# Side-chain replacements in a minibinder against NinB protein

The starting design was a 79-residue minibinder with three helices. It lay against its target, NinB protein, mainly along helix 1, with further contacts from helices 2 and 3. All structures and binding effects described here were computed, not measured.

Target sequence: MNFVINTSQDKQNLFNYLKELNSDYIVKVKKQRNNRSNMQNNYYWACIVQPLGESLGYFPDEMHDTLKVKFASEWQSIDINDKQIGLQTVNSTARMNTKEFEVYAEQIRIWALTELGIRLMLPNEYQ

Starting design: SPEDEEYSRKILIFLRRIFEVGARIFIANRKGQDADALLRQFREWVSIAKEGAKKIKNRRIKAYVRRKTRRQERLVDNS

In silico complex, binder last:
Amino acid sequence: MNFVINTSQDKQNLFNYLKELNSDYIVKVKKQRNNRSNMQNNYYWACIVQPLGESLGYFPDEMHDTLKVKFASEWQSIDINDKQIGLQTVNSTARMNTKEFEVYAEQIRIWALTELGIRLMLPNEYQ
Amino acid sequence: SPEDEEYSRKILIFLRRIFEVGARIFIANRKGQDADALLRQFREWVSIAKEGAKKIKNRRIKAYVRRKTRRQERLVDNS
């Protein structure tokens, strides 16, 4: 039996169900992930990060960081060793909603095609 | 401490920029384009990251920055 808690009513429904359980049950509670689906996350790593990383010789973490700098960041100035450097602050891709993610992914696909000659799969081509 | 955590965060953000400059060098080389300005920027930024890493107090973060910086140098040198 699976309950998803999004509202106070959902919480109450779960509570009412738990009241009716006898002994000999196991209850597992997992934190619900952001609504950007597991499918979008799987697509990103399998169809964007991995192919580009293989092309450039980067590990997935290095490739992901490169893409965030290029397509998901805002400029900021910071000091390192008494040198002032303009740096992009990297926004977390985990905080992107579905629409923001599709814009981010489209920018990468266009860039990969135009700069690397690599056609990355579209989300509807990935299962 | 908060100051040490903020300093480490700045260096990690900077390291991500080094990865991006490295990618631009690899792409320029593949296209037969001049990468001299990118290489000068890369070498300067690697020098800054190496010196900055000495001040990192968290041993795990310090080791990560040093390892990734050296790896990035090897990749660029072999390109």

The early turns of helix 1 rested on NinB's strands, around I78, I80, I85 and L87. Its middle crossed the target helix bearing E62, D65 and K70, and its far end reached target W111, E115 and L116. Helix 2 also met the strands, while helix 3 faced NinB's G57–F59 loop and the acidic D61 and E62. Each design was made from the best one so far, the current lead, which at first was the starting design.

1. The replacement R71K changed a helix 3 arginine that hydrogen-bonded to the backbone of target G57, lay against F59 and formed a salt bridge with E62. The design was predicted to bind far worse, and no reliable pose emerged. Lysine kept the charge, so the site probably depended on arginine's broad guanidinium group, which can engage several partners at once.

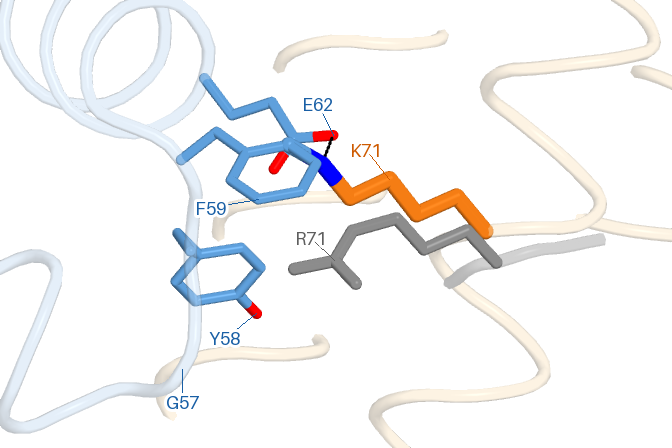
R71K beside target G57, Y58, F59 and E62, with the old side chain in gray, the new one in orange and target residues in blue. Throughout, dashed lines are the polar contacts of just the one model drawn; the text follows the consensus of the predictions, so the two can differ.

2. In helix 1, F19R replaced a phenylalanine that rested against target E62 and D65 while its backbone hydrogen-bonded to Y58. The predicted loss was large, and the binder could not be placed with confidence. Arginine might seem a natural partner for two acidic residues, but the ring's packing apparently mattered more than complementary charge.

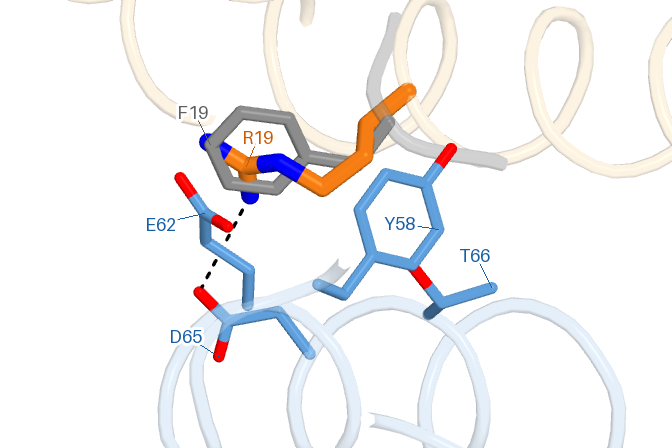
F19R among target Y58, E62, D65 and T66.

3. F19V put a small, branched side chain in place of the same ring beside target E62 and D65. This too was predicted to be severely damaging, leaving no dependable pose. Hydrophobicity alone seemed insufficient, and together the two replacements suggested a need for phenylalanine's size and flat shape.

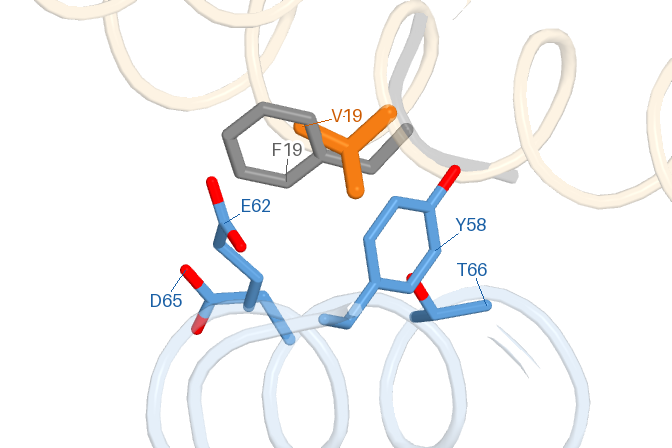
F19V with target Y58, E62, D65 and T66.

4. R71N exchanged the arginine spanning target G57, F59 and E62 for a short, neutral amide. The modelled interaction got much weaker, and its geometry was uncertain. Asparagine can form hydrogen bonds, but it lacked the charge and presumably the reach to link the loop with the acidic helix.

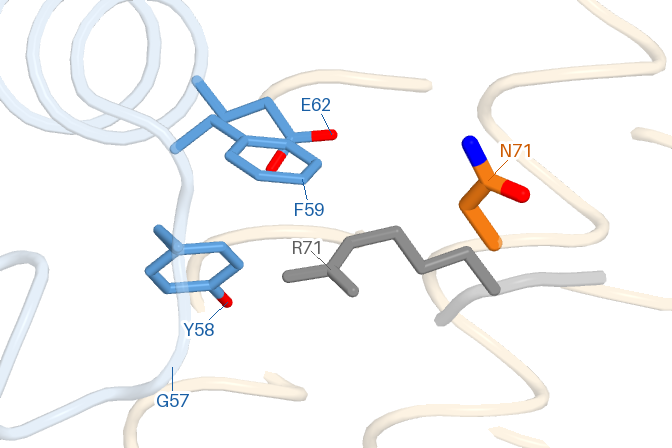
R71N next to target G57, Y58, F59 and E62.

5. R30S shortened a helix 1 arginine that hydrogen-bonded to both the side chain and the backbone of target S55. It was predicted to weaken binding sharply. There was no trustworthy pose to inspect, though serine was probably too short to bridge the same gap.

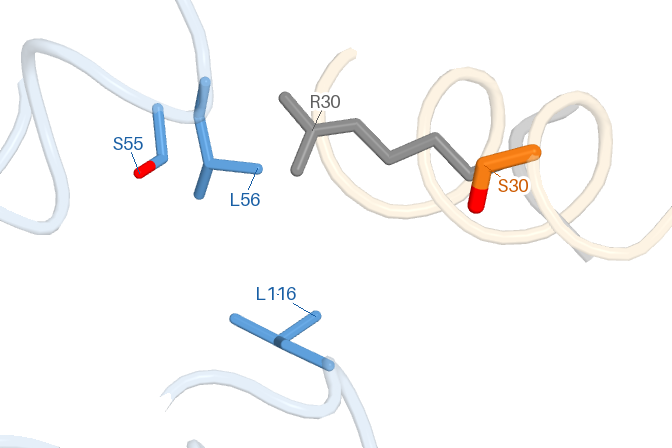
R30S near target S55, L56 and L116.

6. I13Y introduced an aromatic ring where a helix 1 isoleucine touched target L87. The result was a large predicted loss, with no well-defined complex. The longer tyrosine, with its polar tip, may have fitted poorly against this part of the strand.

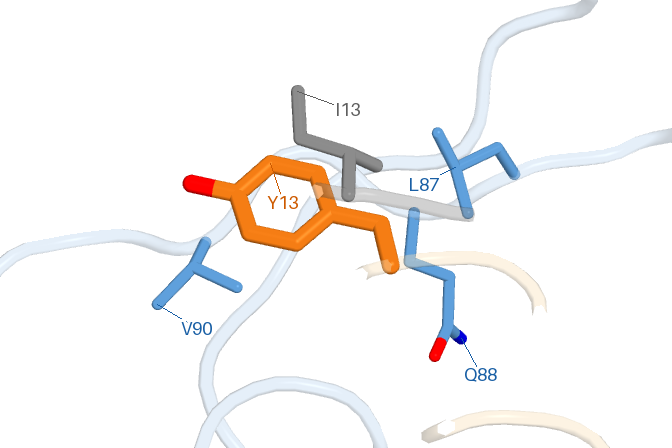
I13Y alongside target L87, Q88 and V90.

7. G52D added an acidic side chain to a helix 2 glycine that only grazed target N81. The design was predicted to bind much worse, and its placement was unresolved. Glycine may have been leaving room for the target's loop, although so slight a contact could not establish the cause.

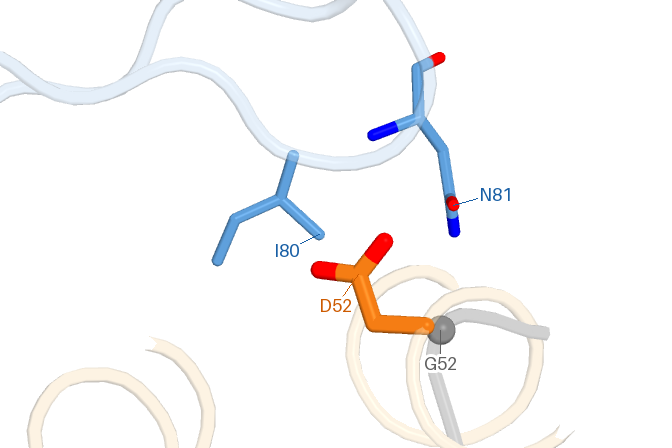
G52D, with the variant laid onto the earlier design's pose, near target I80 and N81.

8. Also in helix 2, I48M replaced an isoleucine that nestled against target I80, K83 and I85 and made a backbone hydrogen bond to N81. It was predicted to be highly damaging. Methionine touched the same side chains, but the hydrogen bond was absent. The stiffer, branched isoleucine perhaps held this patch in better register.

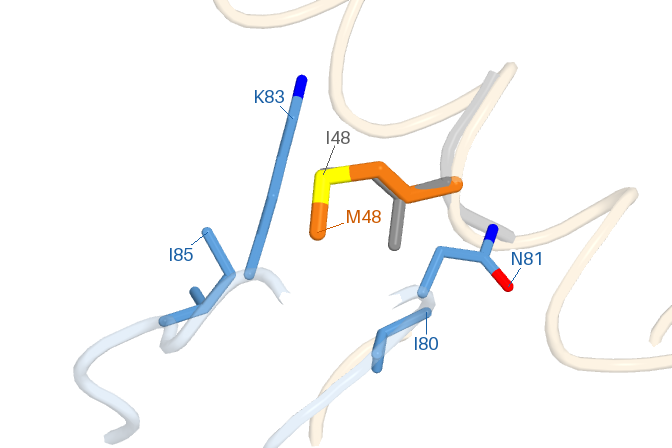
I48M among target I80, N81, K83 and I85.

9. K31R altered the helix 1 lysine that lay against target E115 and formed a salt bridge with it. The modelled interaction became far weaker. Yet arginine kept the salt bridge and added hydrogen bonds to the backbones of target T114 and E115, so the contacts did not explain the result. The starting design remained the current lead.

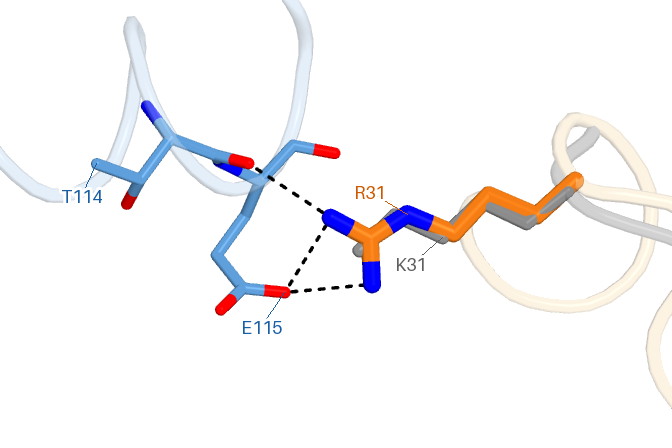
K31R beside target T114 and E115.

10. F14L substituted leucine for a helix 1 phenylalanine seated on target I80, I85 and L87. This was predicted to be advantageous, and the design became the current lead. Leucine still touched target I80 and L87, though not I85. Binder K10 gained contact with target I80 and a hydrogen bond to the D79 backbone. Farther away, binder F26 traded target Y58 for L56, and binder R30 lost its bond to the backbone of target S55. The smaller side chain may have let the helix settle more comfortably on the strands.

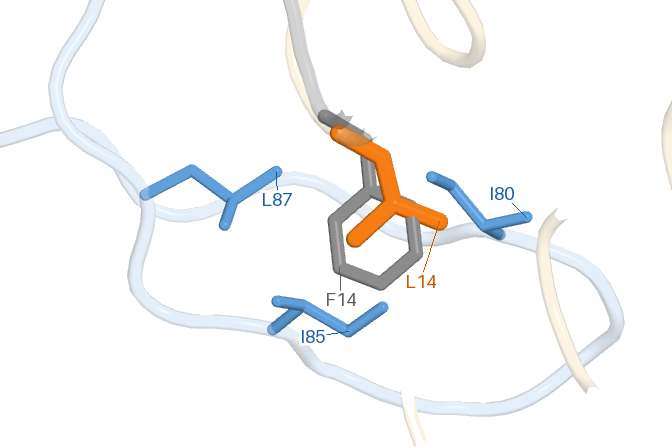
F14L against target I80, I85 and L87.

11. With F14L carried forward, R17N shortened a helix 1 arginine that by then touched only target L87. It was predicted to strengthen binding greatly, and the current lead now carried both replacements. Asparagine stayed against target L87, also met Q88, and hydrogen-bonded to the Q88 backbone. A short amide is well suited to pairing with a strand's exposed backbone, and it probably cost less to immobilize than arginine.

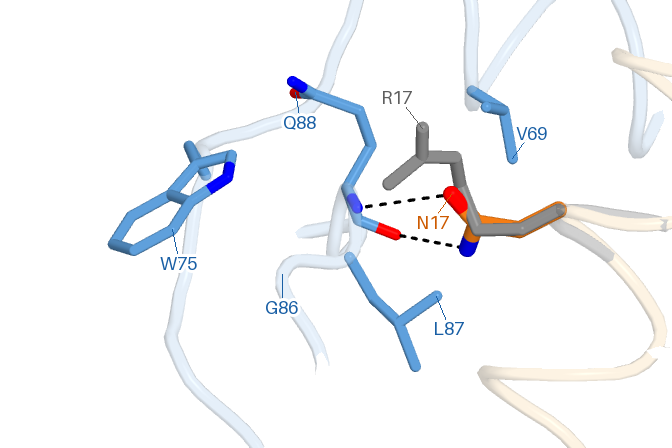
R17N with target V69, W75, G86, L87 and Q88.

12. F26D placed a carboxylate where a helix 1 ring leaned on target S55 and L56. The replacement was predicted to be tolerated, but brought no clear gain and was not kept. Aspartate still touched target L56, and binder R30 recovered its hydrogen bond to the backbone of target S55, possibly offsetting the lost packing.

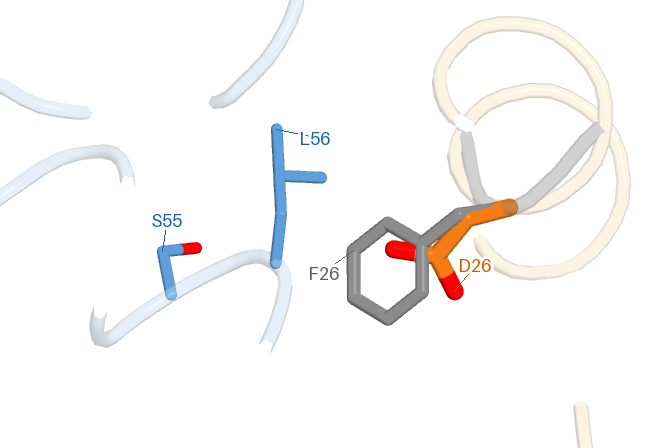
F26D beside target S55 and L56.

13. L14G removed the binder side chain lying on target I80 and L87. A large predicted loss followed. Glycine made no persistent contact with NinB, and the binder adopted a different pose. Leucine had probably been an anchor, so shrinking this position helped only while enough hydrophobic bulk remained. Glycine may also have loosened the helix.

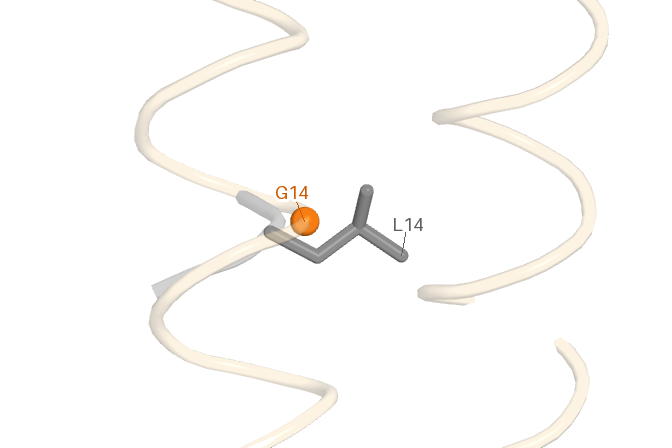
L14G, with the old binder laid onto the new pose and no target residue close enough to be drawn.

14. N17H put an imidazole in place of the amide that contacted target L87 and Q88 and bonded to the latter's backbone. The design was predicted to bind worse and was set aside. Histidine preserved those interactions and also reached target V69, but binder I13 lost touch with target T89. The bulkier ring may have nudged the helix away from the strand, consistent with a preference for a compact residue here.

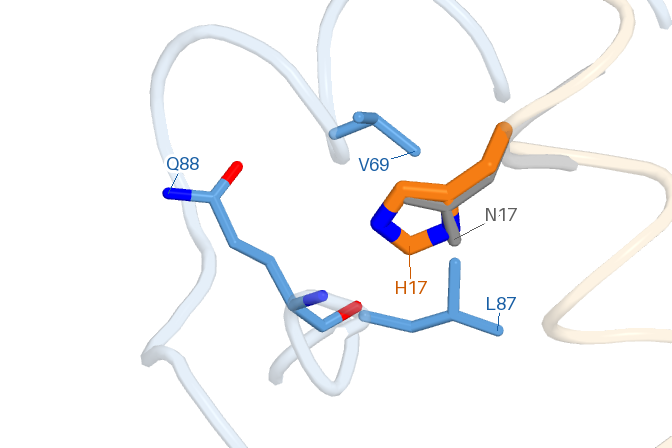
N17H near target V69, L87 and Q88.

15. R16N removed the charge from a helix 1 position that touched target D65 and formed a salt bridge with it. Predicted binding was essentially unchanged, and the current lead stood. Asparagine remained against target D65 without the salt bridge, suggesting that the charge pair had contributed little overall.

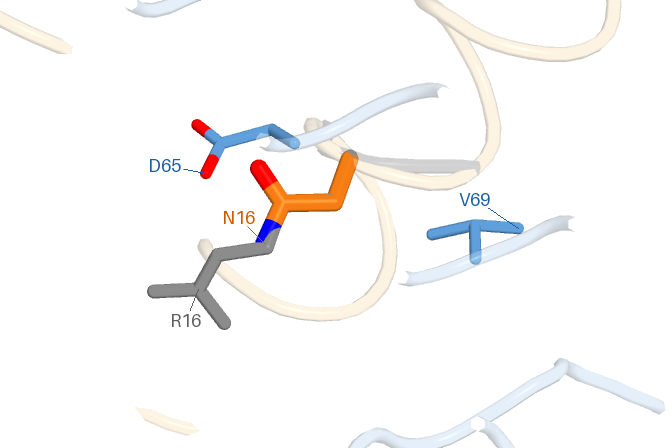
R16N next to target D65 and V69.

16. K10T replaced a helix 1 lysine that ran along target I78 and I80 and hydrogen-bonded to the D79 backbone. The modelled interaction was about as strong as before, and the replacement was not carried forward. Threonine touched only target I80, with which binder I11 lost contact. These interactions near the start of the helix appeared dispensable.

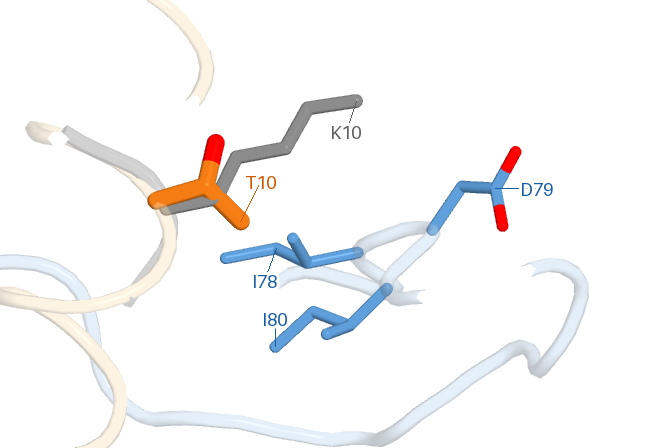
K10T alongside target I78, D79 and I80.

17. E20Q neutralized a helix 1 glutamate that sat against target T66, V69 and K70 and paired with the lysine's charge. It was predicted to be tolerated, without displacing the current lead. Glutamine kept the contacts with target T66 and V69 but lost K70. The salt bridge may have done little more than repay the cost of drawing the charges out of water.

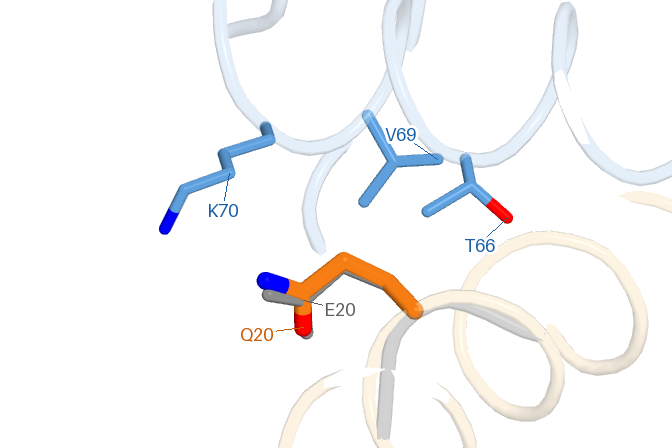
E20Q among target T66, V69 and K70.

The best overall was design 11, which carried F14L and R17N. It had a confidently modelled interface and was predicted to bind far better than the starting design.

Final design: SPEDEEYSRKILILLRNIFEVGARIFIANRKGQDADALLRQFREWVSIAKEGAKKIKNRRIKAYVRRKTRRQERLVDNS

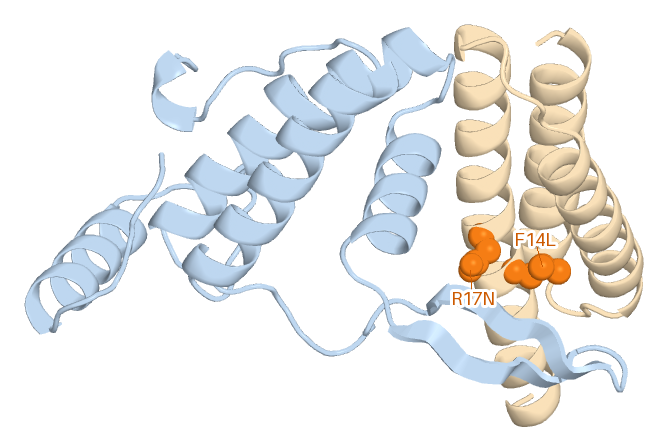
The final complex, with NinB in pale blue, the binder in pale orange and the side chains changed by F14L and R17N as orange spheres.

Along NinB's strands, the predictions favored aliphatic side chains of moderate size: leucine at binder position 14, on target I80 and L87, and isoleucine at binder positions 13 and 48. Beside them they favored a compact asparagine at position 17, bonded to the backbone of target Q88. Around the target's loop and acidic helix, they favored keeping binder F19 and R71, while binder R30 and K31 were best left facing target S55 and E115. Binder positions 10, 16, 20 and 26 each accepted the replacement tried, so neither every salt bridge nor every aromatic contact appeared essential.

The predictions argued against extra bulk at binder positions 13 and 17, stripping the side chain from 14, giving up the ring at 19 or putting aspartate in place of G52. They also disfavored the seemingly conservative R71K, K31R and I48M, which suggested that at those sites NinB required a particular side-chain shape as well as the appropriate charge or hydrophobicity.